# A helical minibinder against YceD

The binder covers a surface of YceD, the large ribosomal RNA subunit accumulation protein from Thermotogota, where an acidic helix with exposed hydrophobic side chains runs between a short strand and several loops. All structures and outcomes here are computed, and none has been tested by experiment.

Target sequence: MSEFILAVDVSKIPDGGTLEIEGDPSLSEIETPTATLPLRAPLSYKIRLSRNKEDFFLFGTVSTVLEYPCARCLESVDLAVSGQVEATYKKPPKRVVEEEIELEDLENVIYYEALTLDLSERVIEAILVEIPIKVLCKEECKGLCPYCGVDLNQVAEHHCEIEASVSPGRLFNALKPFATEDRDTNDNKNDR

Starting binder: SLFKEIYAKMIEIAGQVYEKEGDEEAIKKALKKIEEYLKKKKAPYYLSIFKKFKAKIEELLKQ

The two are predicted to dock like this:
């Protein structure tokens, strides 16, 4: 497990000034609640922090290449991802913060306490939000046979022996049950 | 992080929309629940990110 950390001391930015920050560290993977995503390229970022009084405006780009499974056939795909980072860092308001905040006035706002801003999550989140809703190895991916699991993209014509031996229309999640029937076909004759 | 908490639900919703599965009203209801959760957490940055995702989903539902 590698961990990406980007912490920036903004106390050195003069009012009205800008700090530019670039990097392309090697990071092996990004962990998400649903998967661990290997990286096939450095995590490249080019960002800047602009100061206006006590507000800091974060803008930039982030890019990498992810190893991501095709949603239909599960083959690994090199997925190029490019995202935008945009956030405004403000001091917390002096009034009661937990009540009645007008959220429409706070677009992209993060409250900060210390002058070392941790930008790590902003960079990672910018990648994650740009992953397409469905990733396919190709637009016309045929996927896997639901009965035997063969990659339908690798065959010109597939005649599934498992499908032919079971009741048509009642076999779902074929990958789960078929391991127990690899040696005896008489269990299937009753349902044709 | 708060983003990680909602991430799995966002991926689930995206999958349902892409496969044209699931009830459109149920998807809209799920989006609203996430939005209200983020408002309750007082998390304007993540609410802004989520609103961009919500707009993408709503556009795809029109297709």

Binder helix 1 rests F3 and Y7 against target L128, and helix 2 reaches target L103. Helix 3 runs from target V109 to I133, with Y45 making a backbone hydrogen bond to V109. Each variant is built on and compared with the baseline, the best design so far.

## Helix 3 and the target strand

P44G gives a predicted gain. The binder's proline lies against target L103, L106 and V109, whereas glycine only grazes the stretch from L106 to V109. The pose shifts: binder K42 reaches L106, I49 meets V129, and S48 makes a new hydrogen bond to N108. Removing the ring may let helix 3 settle more comfortably. This variant becomes the baseline.

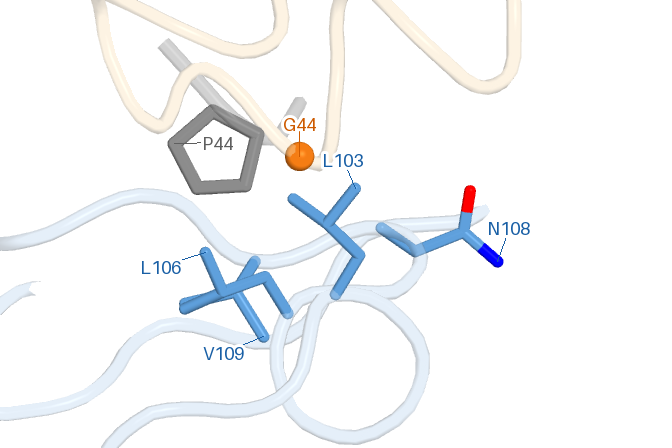
P44G beside target L103, L106, N108 and V109, with the old side chain gray, the new one orange and target residues blue. These views use one predicted model apiece and draw its polar contacts as dashes; a bond that most other predictions lack is treated as absent in the text.

K32D with G44P underperforms by a wide margin in silico, leaving no reliable pose. Binder K32, in helix 2, has no steady target contact, while G44P restores the ring beside the target strand. The proline is a plausible cause, but the charge reversal may also contribute.

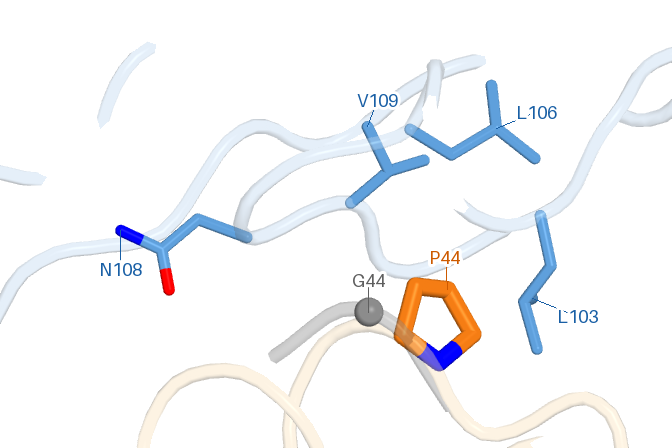
G44P near target L103, L106, N108 and V109.

Y45F with F53R is computed to be strongly unfavorable, and the binder cannot be placed with confidence. Binder Y45, among target A87, N108, I110 and R122, loses its hydroxyl. Position 53 trades a ring touching target I133 for a charge. Either replacement could be responsible.

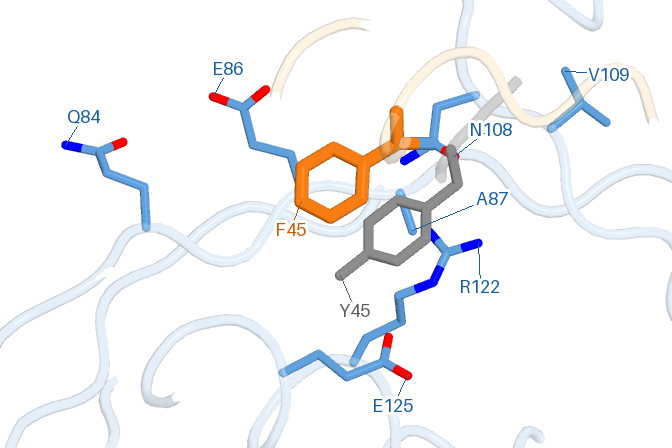
Y45F among target Q84, E86, A87, N108, V109, R122 and E125.

G44A brings a large predicted loss, with no dependable pose. It adds just a methyl group where the binder skims target L106 to V109. Since proline also fares worse than glycine, the site probably needs either the clearance or the backbone freedom that glycine provides.

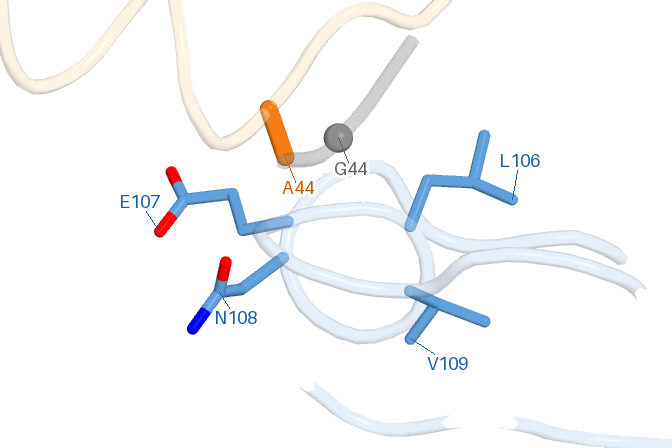
G44A beside target L106, E107, N108 and V109.

## Helix 1 and the turn into helix 3

F3L with E19Y is expected to reduce affinity sharply, and no trustworthy pose emerges. Binder F3 lies across target E125, L128 and V129, a patch that leucine may cover less well. Binder E19 has no steady contact to lose, though its effect cannot be separated here.

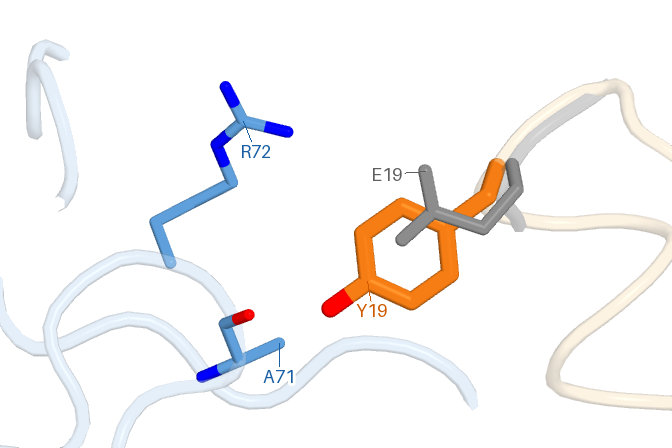
E19Y near target A71 and R72, with the variant laid onto the baseline pose.

For K42I with Y46F, the result is a large predicted loss and an uncertain placement. Binder K42, in the loop before helix 3, touches target E98 and L106, and isoleucine lacks its reach and charge. Phenylalanine cannot make the hydrogen bonds from binder Y46 to target R122 and E125. Either change could weaken the fit to this charged region.

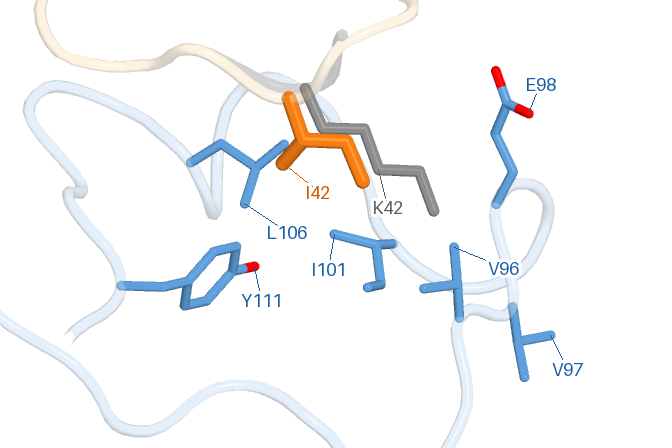
K42I near target V96, V97, E98, I101, L106 and Y111, overlaid on the baseline pose.

G15Q with G44P strongly underperforms in silico. Binder position 15 has no steady target contact with either side chain. The proline regains target L103, L106 and V109, but binder K42 loses E98 and L106. This fits the preference for glycine at 44, although G15Q may share the cost.

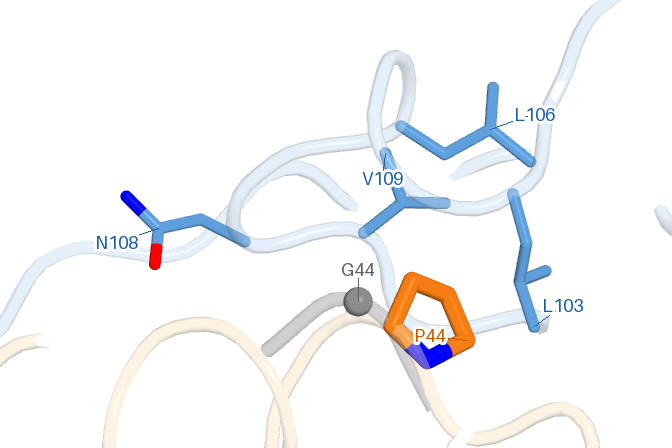
G44P against target L103, L106, N108 and V109.

K39L with K42G is computed to be highly unfavorable, without a credible pose. Binder K39 rests on target L103, and K42 on E98 and L106. Both lysines offer a long nonpolar stem and a positive tip, which should suit an acidic stretch dotted with leucines. The pair removes both charges, so their roles remain entangled.

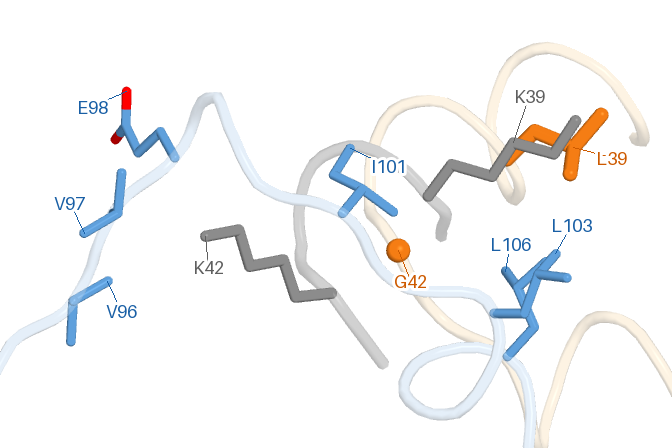
K39L and K42G near target V96, V97, E98, I101, L103 and L106.

Y45F alone is expected to reduce affinity greatly, and the pose becomes unreliable. Phenylalanine could in principle keep the ring contacts with target A87, N108, I110 and R122 and the backbone bond to V109. The baseline contacts therefore do not explain the result, though the hydroxyl may suit the polar surroundings.

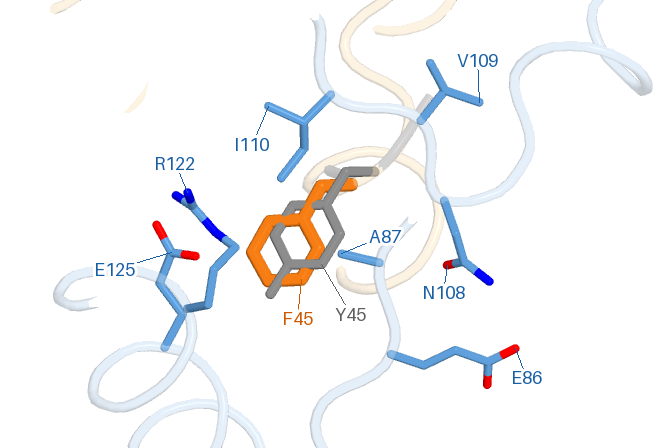
Y45F among target E86, A87, N108, V109, I110, R122 and E125, overlaid on the baseline pose.

F3I produces a large predicted loss, again with no convincing placement. Isoleucine keeps the hydrophobic character but gives up the flat ring lying on target E125, L128 and V129. Together with the leucine variant, this suggests that the patch needs aromatic size and shape.

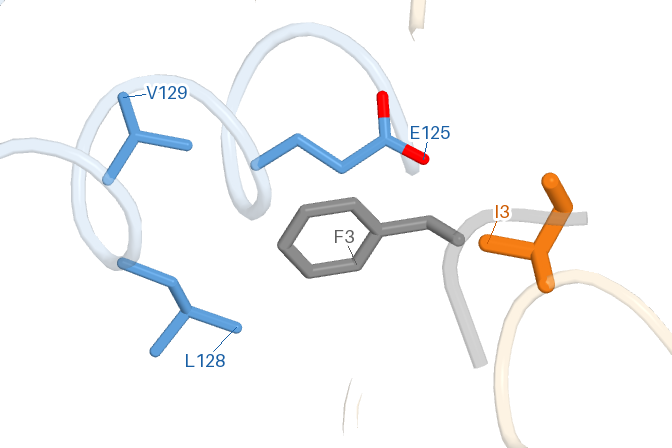
F3I beside target E125, L128 and V129, overlaid on the baseline pose.

## The loop and the face of helix 3

K42R with F53M outperforms the baseline in silico. Binder R42 keeps target L106 and exchanges the E98 contact for a hydrogen bond to the I101 backbone. Position 53 moves from target I133 to V129. Elsewhere, binder K56 gains backbone partners at target E130 and I131, and I11 meets T34, while Y46 loses E125. Arginine's reach and methionine's flexibility may both help, and both are carried forward.

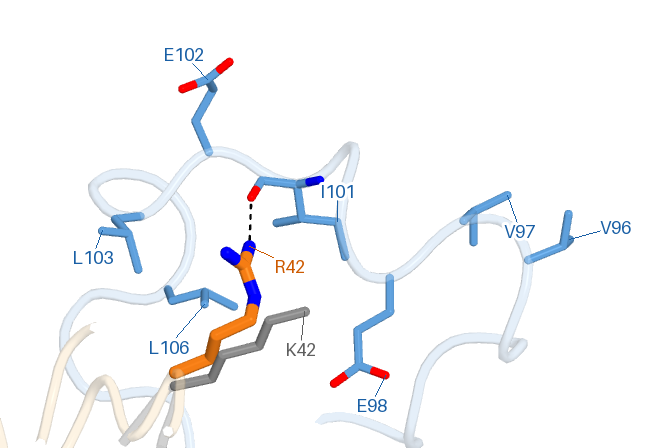
K42R near target V96, V97, E98, I101, E102, L103 and L106.

I11Q with I49L is expected to enhance affinity. Binder Q11 keeps the contact with target T34, now as a polar neighbor. Binder L49 retains V129 and adds E125, and Y45 gains a hydrogen bond to target R122. Leucine may fit better against the target helix, but neither replacement is tested alone. Both enter the baseline.

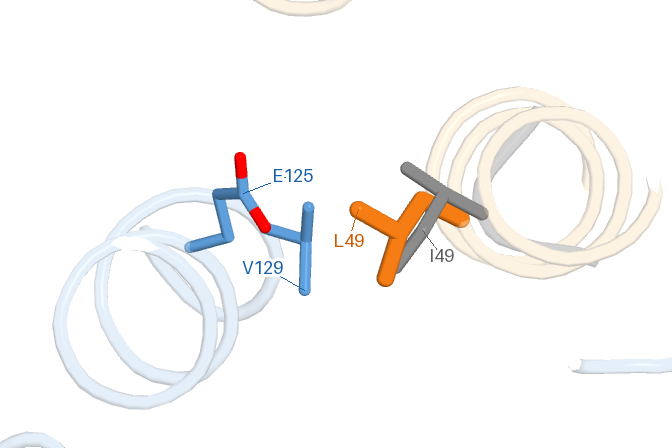
I49L against target E125 and V129.

S48F is computed to be strongly unfavorable. The binder's serine hydrogen bonds to target N108, whereas the ring merely rests against N108 and E86. Binder R42 also loses its bond to I101, Y7 leaves T32, and Y45 leaves E125. A bulky nonpolar group at this polar site seems to disturb the wider interface.

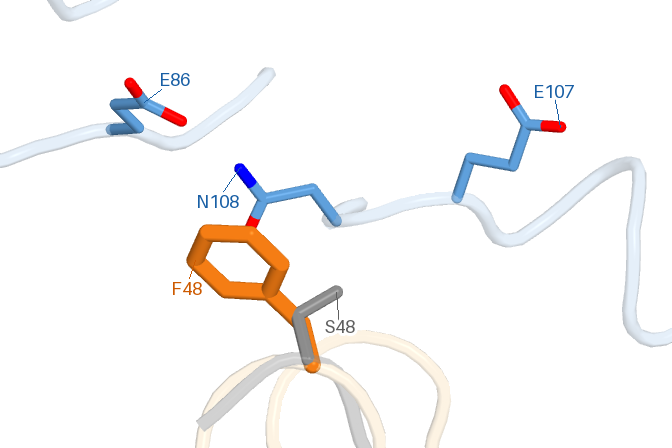
S48F beside target E86, E107 and N108.

K4A with S48F shows a large predicted loss. Binder A4 still touches target P33, as the lysine does. F48 lies against target E86, E107 and N108 without serine's hydrogen bond. Binder G44 gains a backbone bond to N108, and helix 1 rearranges: F3 trades V129 for P33, Y7 trades T32 for T34, and Q11 loses T34. These new contacts evidently do not offset the cost of S48F.

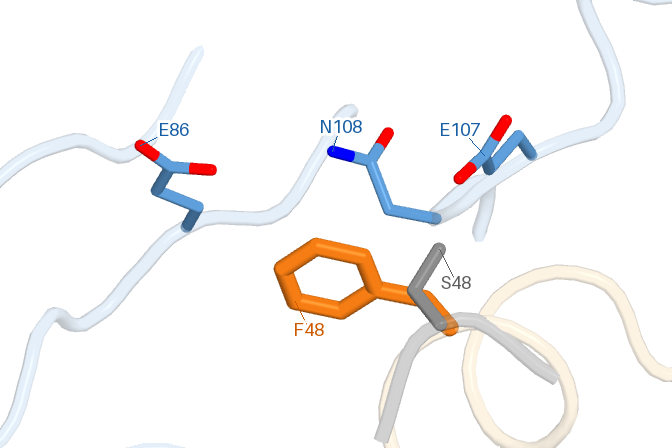
S48F against target E86, E107 and N108.

R42Y with K56F underperforms severely in silico, with no well-defined pose. Binder R42 bonds to the target I101 backbone and touches L103 and L106. Binder K56 bonds to the V129 and I131 backbone and touches I133. Aromatic rings probably cannot reproduce these flexible, charged links, though the loss cannot be assigned to either one.

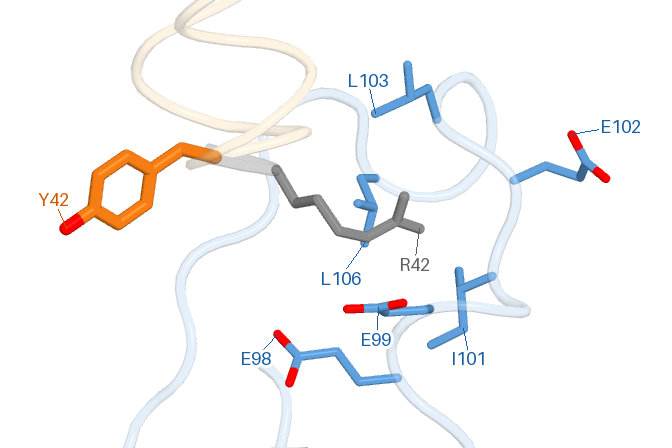
R42Y near target E98, E99, I101, E102, L103 and L106, overlaid on the baseline pose.

## The whole interface

The best design carries I11Q, K42R, P44G, I49L and F53M. It far outperforms the starting binder in silico, and its interface is predicted with confidence.

Final binder: SLFKEIYAKMQEIAGQVYEKEGDEEAIKKALKKIEEYLKKKRAGYYLSLFKKMKAKIEELLKQ

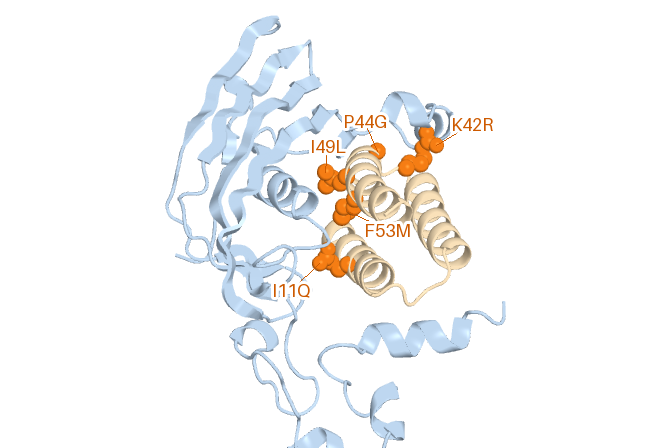
The final complex, with the target pale blue, the binder pale orange and side chains that differ from the start as orange spheres.

The predictions favor phenylalanine at binder position 3 over target L128 and V129, glycine at 44 beside the strand, tyrosine at 45 between V109 and R122, and a small hydrogen-bonding residue at 48 facing N108. Each is supported by a single replacement.

With evidence only from paired replacements, they also favor long, positive side chains at binder 42 and 56 that reach the target backbone, tyrosine at 46 near R122, and leucine and methionine at 49 and 53 against V129. The changes to avoid are aliphatic residues at 3, a side chain at 44, loss of the hydroxyl at 45 and a bulky ring at 48.